# Fitting a nanobody to the LeuA allosteric domain

The surface this nanobody covers is a stretch of beta sheet bordered by loops and helices, with hydrophobic side chains lying close to charged ones. It belongs to a Gordonia protein containing the allosteric (dimerisation) domain of 2-isopropylmalate synthase, LeuA.

Target sequence: MHTSNLTPAFFSRTADLPSGLREEAHALSTEELTERSSPAERGIRLHSWATSPADGDRLACRATIVVDNHDHRVEARATGQLGALTAMLYDVGAGVEIHRFHQRREGDEFITILLCGNDYDEWWAVGSGADGDEASRNALIAGANLLPR

Starting nanobody (VHH): QVQLQESGGGLVQAGGSLRLSCTTSGFTFTPNILSWFRQAPGEEREFVGAILWDIGVSDYADSVEGRFTISRDNAKNTFYLQMNSLKTEDTAVYYCARTRTSSHDADSVENIDVWGQGTQVTVSS

Modelled complex:
């Protein structure tokens, strides 16, 4: 669990961020930034995740996504994990679009930042992980929890 | 193994447009971030922009935001840098680059594990 070490430290280096995120980071309290990186405290959680090779340069992904405490077993094929997870989220009624991305490494942790949107709103979401795929999955789940459904 | 090859460089007048191509091979099921960098004589390589291949979303350096666009063509394993409203300051050798995982900071040269050979763009006044 890395919620506390991501948001405050990450935003203290705002000069290295895209200008849109720099403006948002300056407007947010430490508590608000922490909430953007804590998807387990929202109604959508990624309970399990597994991948295997598929035909061509694609991969087959399987997951259990919990929406309001109901488990949904989902599968998708894509050229990457974010594409697969996006499709899965649409399948469970929590779909989001990714409009921009930024990734960076902070010591031994990886940070993915996504500008996530739907018909109603657009928010920067933050995720971390032991590798970039985990960080990206966590960022997308955070985005799904931040956007109105 | 991943291989990258740029093309499309050349001489163009200021205010003009040019499109660079980068052909890729060796994709795996891991996520791929592909980037453009540039290097002017006597300077270090600087980040231009990046694309997250599987969803086609991009990010840009402040100096080119609004003028440059990165796109992809999955059928050709190729991504592009469309450069509009070119300035003489854009003169440089342009490189495409890859981090094999989304876990690397795409705008730092230390996190790039594959480079193309570069293509020269010269913007004349």
């Amino acid at each position: 669990m890395h919620t506390s070490n991501l948001t405050p430290a990450f935003f203290s280096r705002t000069a290295d961020l895209p200008s849109g995120l720099r403006e948002e980071a300056h407007a947010l309290s430490t508590e608000e930034l922490t909430e953007r990186s804590s998807p387990a405290e929202r109604g959508i959680r990624l309970h399990s995740w597994a991948t295997s090779p598929a035909d061509g340069d694609r991969l087959a992904c399987r997951a259990t996504i919990v929406v309001d405490n109901h488990d949904h077993r989902v599968e998708a094929r894509a050229t990457g994990q974010l594409g697969a997870l996006t499709a899965m989220l649409y399948d469970v009624g929590a779909g989001v679009e990714i409009h921009r991305f930024h990734q960076r490494r902070e010591g031994d942790e990886f940070i993915t930042i996504l500008l996530c949107g739907n018909d109603y709103d657009e928010w920067w979401a933050v995720g971390s992980g032991a590798d970039g795929d985990e960080a990206s999955r966590n960022a997308l789940i955070a985005g799904a929890n931040l956007l109105p459904r | 193994q991943v291989q990258l090859q740029e093309s499309g460089g050349g001489l163009v007048q200021a205010g003009g447009s040019l499109r660079l191509s980068c052909t890729t091979s060796g994709f795996t099921f891991t996520p791929n971030i592909l980037s453009w960098f540039r290097q002017a004589p006597g300077e270090e390589r600087e980040f231009v922009g990046a694309i997250l291949w599987d969803i086609g979303v991009s990010d840009y350096a402040d100096s080119v935001e609004g003028r440059f666009t990165i796109s992809r063509d999955n059928a050709k394993n190729t991504f592009y840098l469309q450069m509009n409203s070119l300035k003489t300051e854009d003169t440089a050798v342009y490189y495409c680059a890859r981090t094999r995982t989304s876990s690397h900071d795409a705008d730092s040269v230390e996190n790039i594990d594959v480079w193309g050979q570069g293509t020269q763009v010269t913007v004349s006044s």

All structures and outcomes here come from comparing computed predictions, and none is measured. Each step is judged against the reference, meaning the best design so far. Numbering runs sequentially along each chain rather than following an antibody scheme. Residues are the binder's unless marked as the target's, and CDR1, CDR2 and CDR3 are its binding loops.

## Step 1

Problem: Does Ile55Asp with Ser103Arg favour or disfavour binding?

Solution: The pair is predicted to disfavour it. In the reference, Ile55 in CDR2 rests against target Ile98, and Ser103 in CDR3 against target Phe110 and Asp131. The variant cannot be placed reliably. A charge beside a hydrophobic partner could be responsible, as could arginine's bulk.

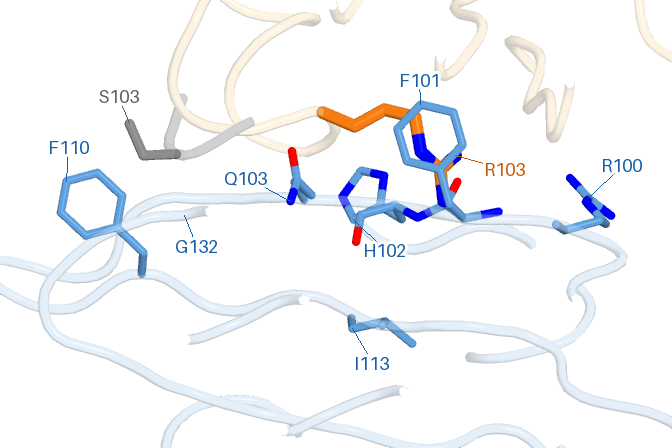
Ser103Arg overlaid on the earlier pose near target Gln103 and Phe110, with the old side chain gray, the new one orange and target residues blue. In every panel, a dashed line is a polar contact in that particular model; a bond that most other predictions lack is treated as absent in the text.

## Step 2

Problem: Gain, loss or no change from Asp54Thr with Asp105Gly?

Solution: A predicted loss. Asp54 in CDR2 hydrogen-bonds to the target backbone from Gly80 to Gly83, where a helix begins and exposed NH groups typically welcome a carboxylate. Asp105 in CDR3 lies against target Arg104. Both acids disappear, and no dependable pose emerges.

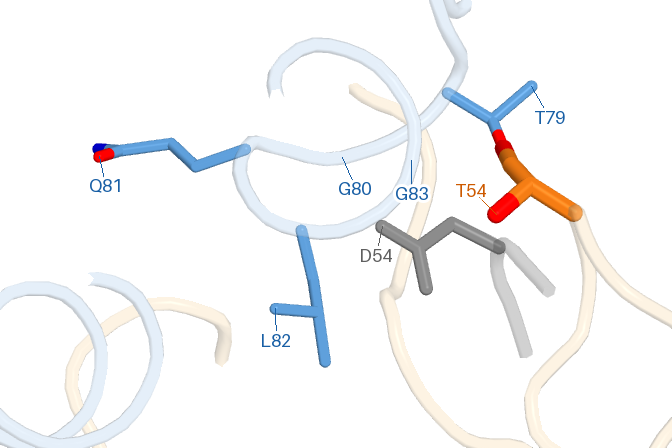
Asp54Thr beside target Thr79 through Gly83.

## Step 3

Problem: Is Asp59Glu an upgrade over the reference?

Solution: No, predicted binding moves sideways, and the reference stays. Asp59 in CDR2 touches target Phe101 and hydrogen-bonds to target His102, whereas glutamate only grazes them. Framework Asp62 loses its salt bridge to target Arg22, while Ile55 reaches target Leu82, perhaps compensating.

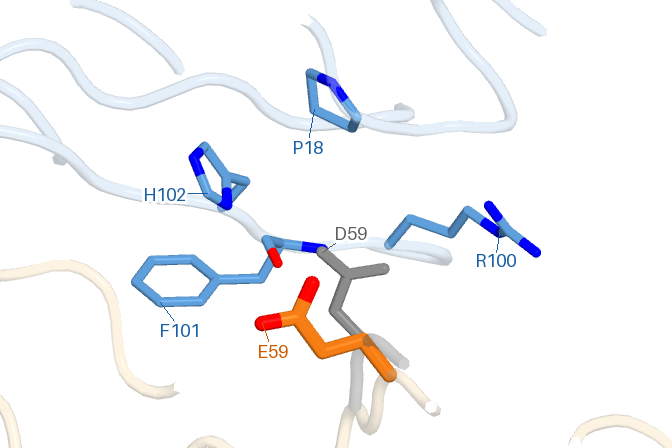
Asp59Glu near target Arg100, Phe101 and His102.

## Step 4

Problem: How does Asp54Ser with His104Met look?

Solution: Poor; modelled binding deteriorates. His104 in CDR3 only brushes target Gln103 and Phe110, so suspicion falls on losing Asp54's hold on the target helix. With paired changes and no trustworthy pose, that remains an inference.

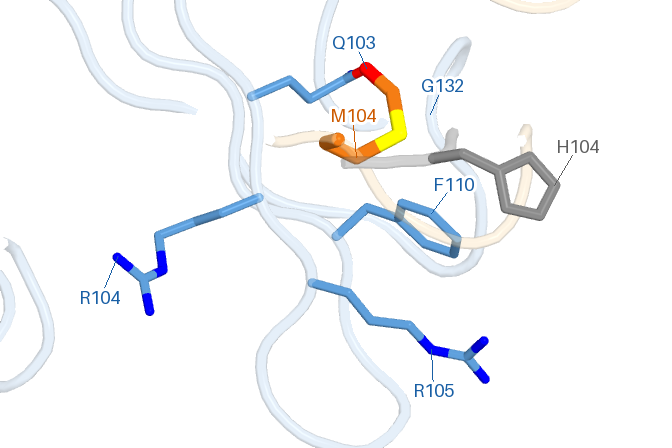
His104Met near target Gln103, Arg104 and Phe110.

## Step 5

Problem: What happens to binding in the Val57Gln variant?

Solution: It is predicted to go down. Val57 in CDR2 lies along the target strand from Ile98 to Phe101. The variant finds no convincing placement, suggesting that this spot suits a compact hydrophobic side chain better than a longer, polar one.

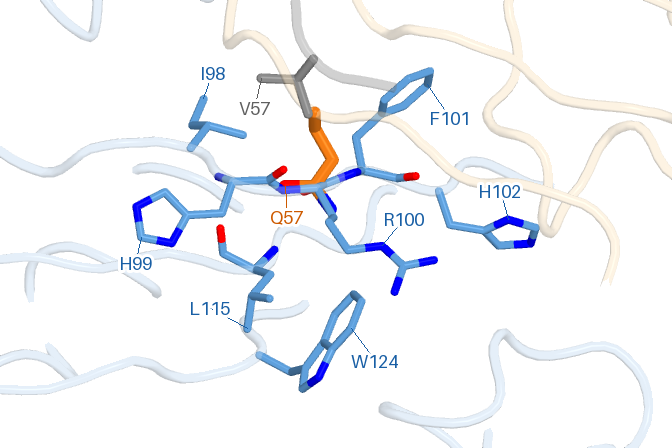
Val57Gln overlaid on the earlier pose, along target Ile98 through His102.

## Step 6

Problem: Keep, cut or indifferent on Ser102Asp?

Solution: Keep; predicted binding improves, making this the reference. Ser102 in CDR3 hydrogen-bonds to target Asp133 and, through its backbone, to target Gln103. Aspartate gives up both and merely skims target Phe110, while Asp59 loses its bond to target His102. These contacts do not explain the gain.

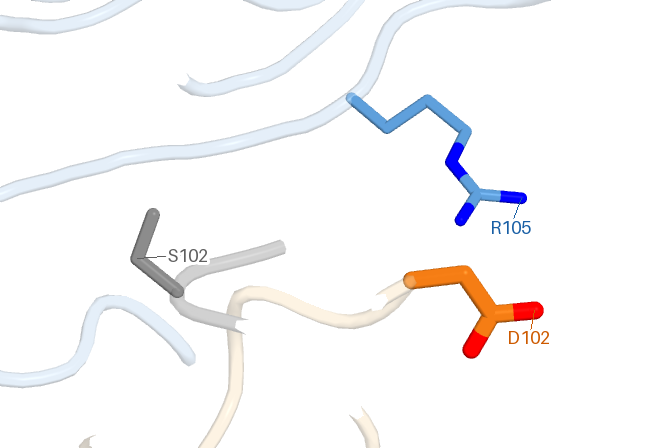
Ser102Asp near target Arg105, with the old binder overlaid on the new pose.

## Step 7

Problem: Does Leu52Tyr favour or disfavour binding?

Solution: It disfavours binding in the prediction. Leu52 in CDR2 makes a hydrophobic contact with target Phe101. With tyrosine the pose becomes uncertain, possibly because its rigid ring and hydroxyl fit badly in leucine's space.

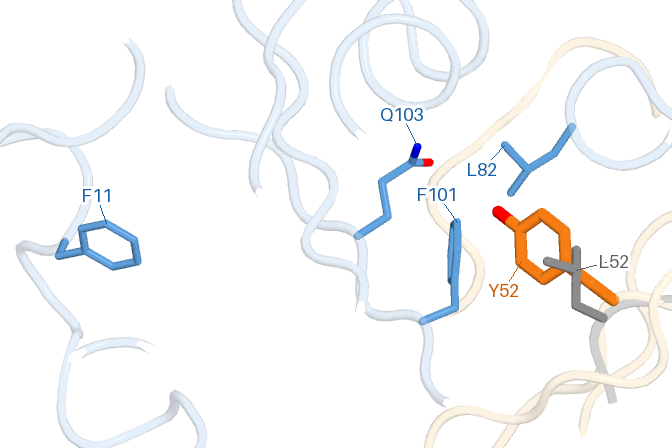
Leu52Tyr near target Leu82, Phe101 and Gln103.

## Step 8

Problem: Gain, loss or no change from Pro31Asp with Asp59Glu?

Solution: A large predicted gain, and both changes join the reference. Asp59, by now salt-bridged to target Arg13, becomes a glutamate that meets target Phe101 and hydrogen-bonds to target His102. In CDR1, Pro31's faint contacts around target Gly80 give way to an acid near target Asp133, normally an unfavourable pairing.

Elsewhere, Val57 leaves target His99, while His104 settles against target Phe110 and bonds to target Thr112 and the backbone of target Ile111. That network may explain the gain. Asp59Glu alone is neutral in step 3, but the background differs, so neither change can take sole credit.

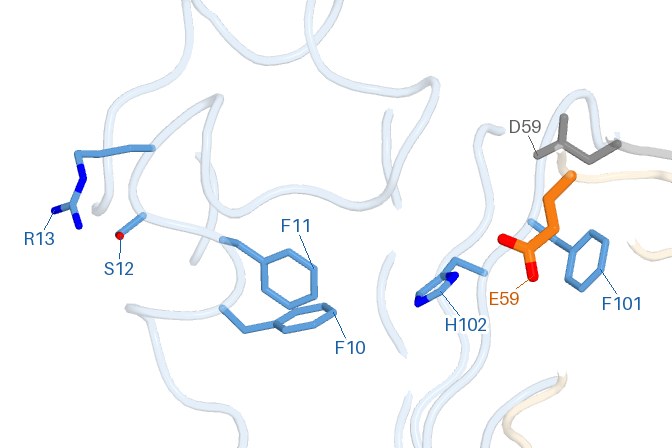
Asp59Glu near target Arg13, Phe101 and His102.

## Step 9

Problem: Is Ile33Val with Leu52Phe an upgrade?

Solution: No, it is a steep predicted downgrade. Shortening Ile33 in CDR1 removes a light touch on target Gln103. Phe52 still meets target Phe101, but Val57 and Glu59 lose that ring, and His104 loses target Phe110. As in step 7, an aromatic at position 52 may crowd the site, though valine could contribute.

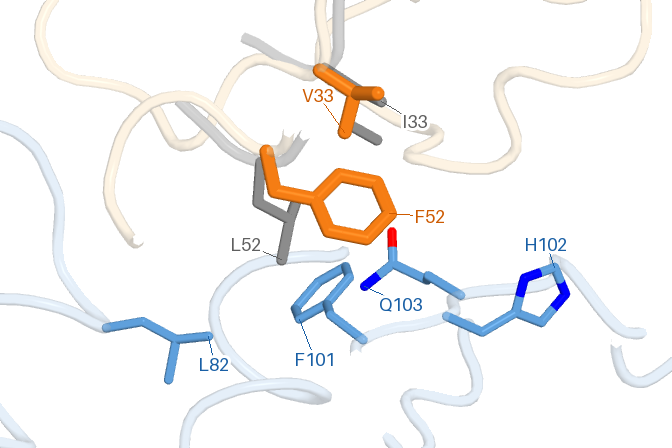
Leu52Phe and Ile33Val near target Phe101 and Gln103.

## Step 10

Problem: How does Thr30Arg with Ser58Trp look?

Solution: Very poor; computed binding deteriorates sharply. Thr30 in CDR1 just reaches target Thr79, and Ser58 in CDR2 grazes target Arg100 and Phe101. The bulkier variant has no reliable pose, so light contact need not mean spare room.

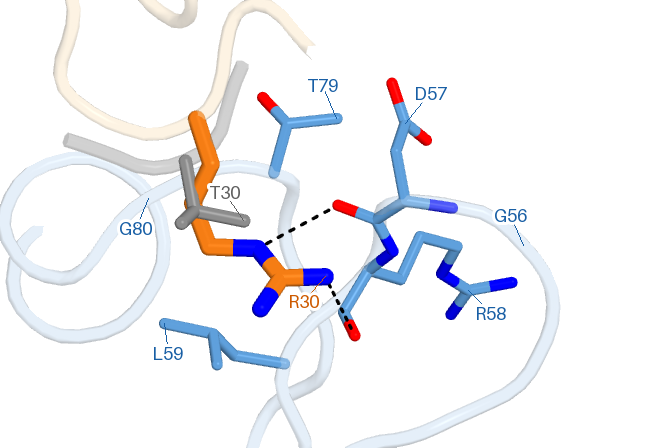
Thr30Arg near target Asp57, Arg58 and Thr79.

## Step 11

Problem: What happens to binding with Phe29Ser and Ile55Pro?

Solution: It is expected to fall a long way. In CDR1, position 29 trades target Asp57 for target Leu59. Pro55 keeps target Ile98 but loses target Leu82, whose backbone bond to Asp54 also disappears. His104 lets go of target Phe110 and Ile111. Proline may distort CDR2, although its effect is not isolated.

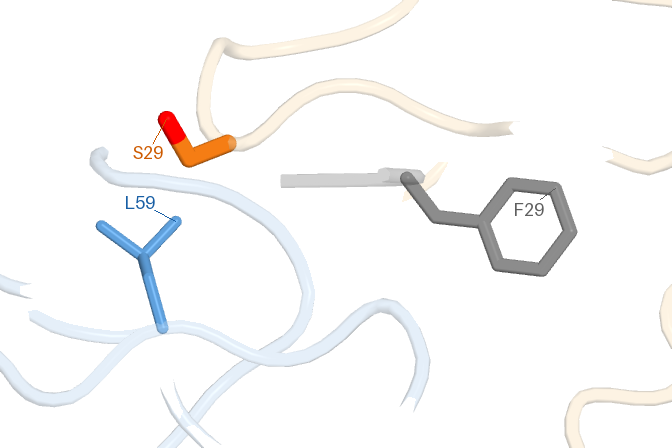
Phe29Ser near target Leu59, with the old binder overlaid on the new pose.

## Step 12

Problem: Keep, cut or indifferent on Ala106Tyr?

Solution: Cut; predicted binding worsens. Ala106 in CDR3 has no stable partner, whereas tyrosine leans on target Phe101 and hydrogen-bonds to target His102. His104 gains a bond to target Gln103 but loses those to target Ile111 and Thr112, which may outweigh the additions.

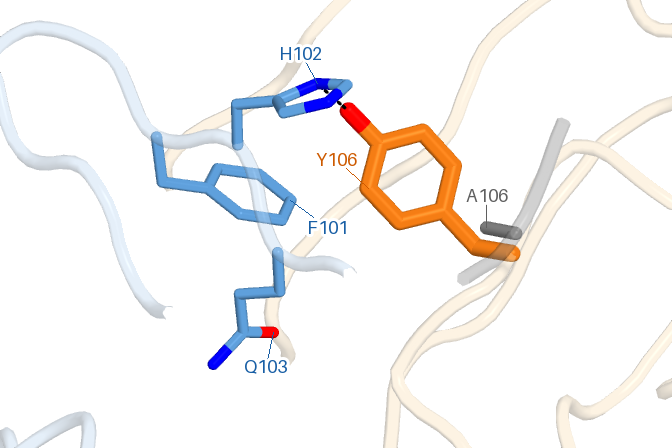
Ala106Tyr beside target Phe101, His102 and Gln103.

## Step 13

Problem: Does Thr99Leu favour or disfavour binding?

Solution: It strongly disfavours modelled binding. Neither side chain at this CDR3 position holds the target steadily, so the effect is probably indirect, through loop shape. Ile33 gains target Phe101, but Asp54 slips off target Thr79, and His104 again loses its bonds to target Ile111 and Thr112.

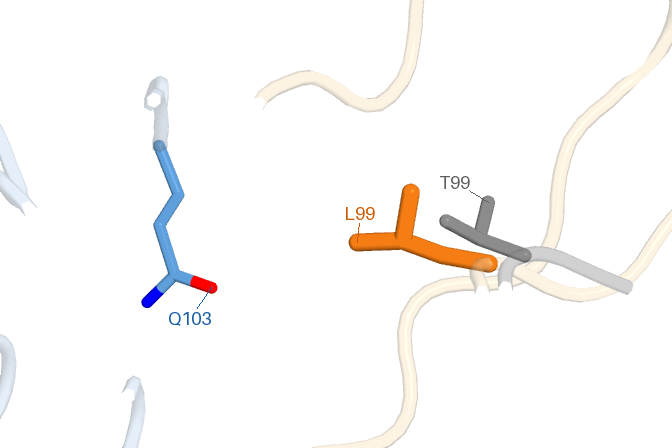
Thr99Leu near target Gln103.

## Step 14

Problem: Gain, loss or no change from Asp31Asn?

Solution: A predicted loss. Locally the swap looks attractive: asparagine replaces the like-charge pairing with hydrogen bonds to target Asp133 and the backbone of target Gln81. Thr30 also gains a backbone bond with target Thr79. However, binder Arg100 now approaches target Arg105, and that repulsion may cost more than the bonds return.

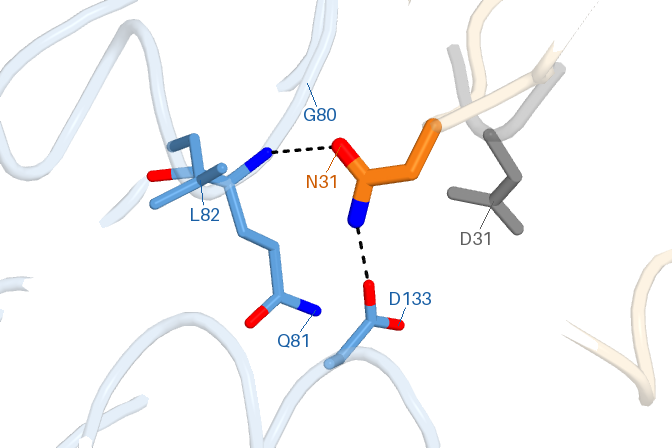
Asp31Asn near target Gln81 and Asp133.

## Step 15

Problem: Is Ala50Ile with His104Leu an upgrade?

Solution: No, it is a major predicted downgrade. His104 touches target Gln103, Arg104, Phe110 and Gly132, and hydrogen-bonds to target Arg104, Ile111 and Thr112. Leucine, whose side chain cannot hydrogen-bond, engages only target Phe101 and Gln103. Glu59 gains contacts with target Arg100 and Phe101, apparently too little to compensate. Losing histidine is the likelier cause, but position 50 in CDR2 also gives up a faint contact with target Phe101.

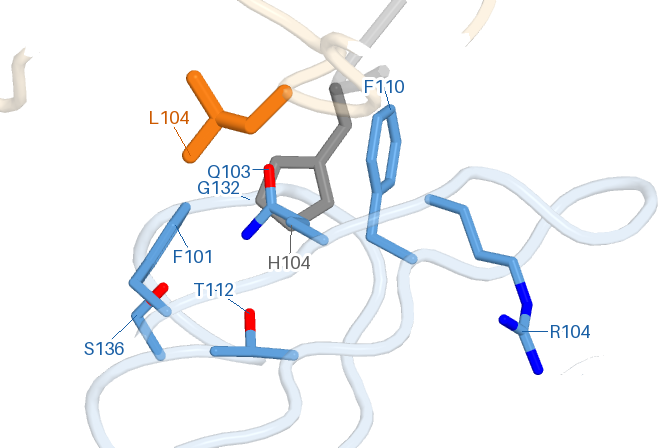
His104Leu among target Phe101, Gln103, Phe110 and Thr112.

## Step 16

Problem: How does Phe29Tyr with Glu59Arg look?

Solution: Very poor; predicted binding drops steeply. Tyr29 preserves the contact with target Asp57, but Arg59 loses glutamate's bond to target His102 and hardly reaches target Phe101. The pose shifts, and His104 loses its hold on target Phe110, Ile111 and Thr112. The charge reversal is the more plausible culprit.

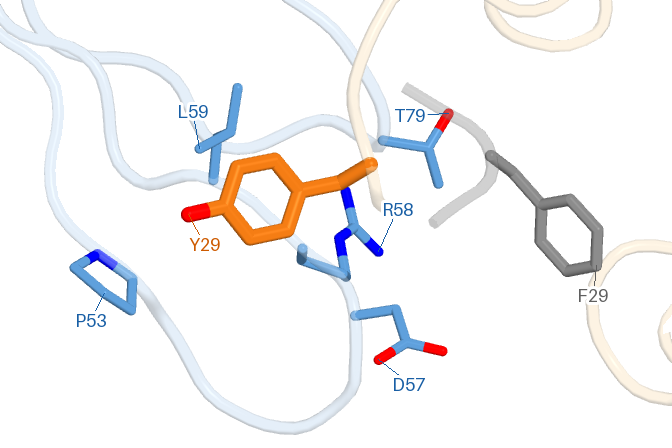
Phe29Tyr near target Asp57 and Leu59, with the old binder overlaid on the new pose.

## Step 17

Problem: What happens to binding when Thr99Leu and Ala106Tyr come together?

Solution: It is predicted to go up, and both enter the reference. Neither original residue has a steady partner. Now Leu99 brushes target Gln103, while Tyr106 rests on target Phe101 and Gln103 and hydrogen-bonds to target His102 and the backbone of target Phe101. Glu59 also bonds to that backbone and touches target Arg100.

Each change alone is unfavourable and breaks His104's bonds to target Ile111 and Thr112. Together they preserve those bonds, and His104 adds a backbone bond to target Gln103. Perhaps leucine lets the loop seat tyrosine without displacing histidine.

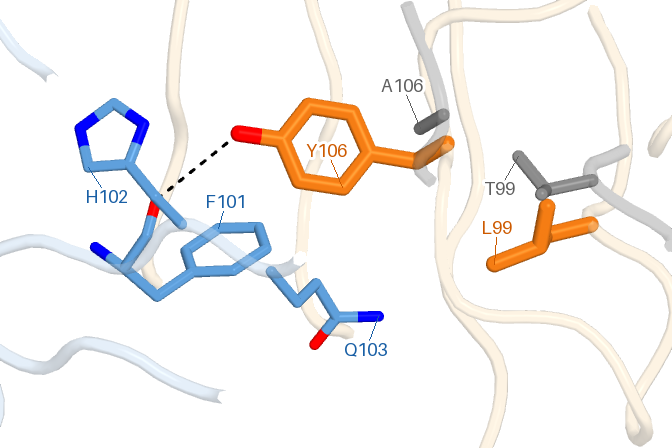
Ala106Tyr and Thr99Leu beside target Phe101, His102 and Gln103.

## What this target wants

The best design is that of step 17, with far better predicted binding than the start and a confidently modelled interface. It carries Pro31Asp, Asp59Glu, Thr99Leu, Ser102Asp and Ala106Tyr.

Final sequence: QVQLQESGGGLVQAGGSLRLSCTTSGFTFTDNILSWFRQAPGEEREFVGAILWDIGVSEYADSVEGRFTISRDNAKNTFYLQMNSLKTEDTAVYYCARLRTDSHDYDSVENIDVWGQGTQVTVSS

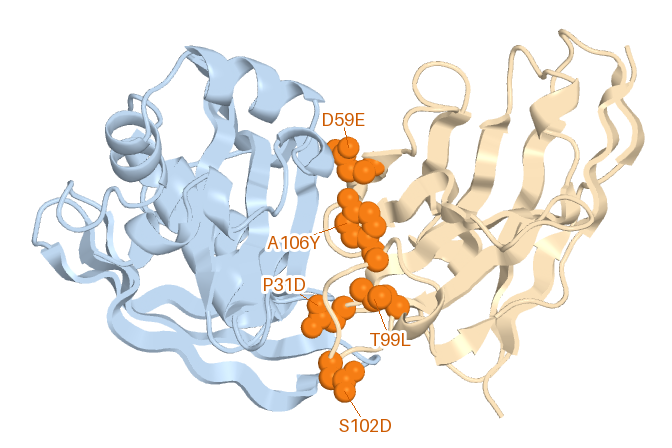
The whole final complex, with the target pale blue, the binder pale orange and side chains that differ from the start as orange spheres.

In CDR2, the predictions favour aspartate at position 54, facing the start of the target helix, and aliphatic side chains at 52, 55 and 57, covering target Leu82, Ile98 and Phe101. Acids complement the target's arginines: Glu59 and framework Glu65 pair with target Arg100, and Asp107 with target Arg104.

In CDR3, they favour His104 reaching across to target Phe110, Ile111 and Thr112, and Tyr106 when Leu99 accompanies it. They also prefer aspartate to serine at 102 and, in CDR1, to asparagine at 31, although direct contacts explain neither.

The predictions argue against aromatics at 52 and glutamine at 57. From paired changes, they also caution against replacing Asp54 or His104, aspartate or proline at 55, arginine at 59, and bulk at 30 and 58. New contacts appear most useful when they leave His104's hydrogen bonds intact.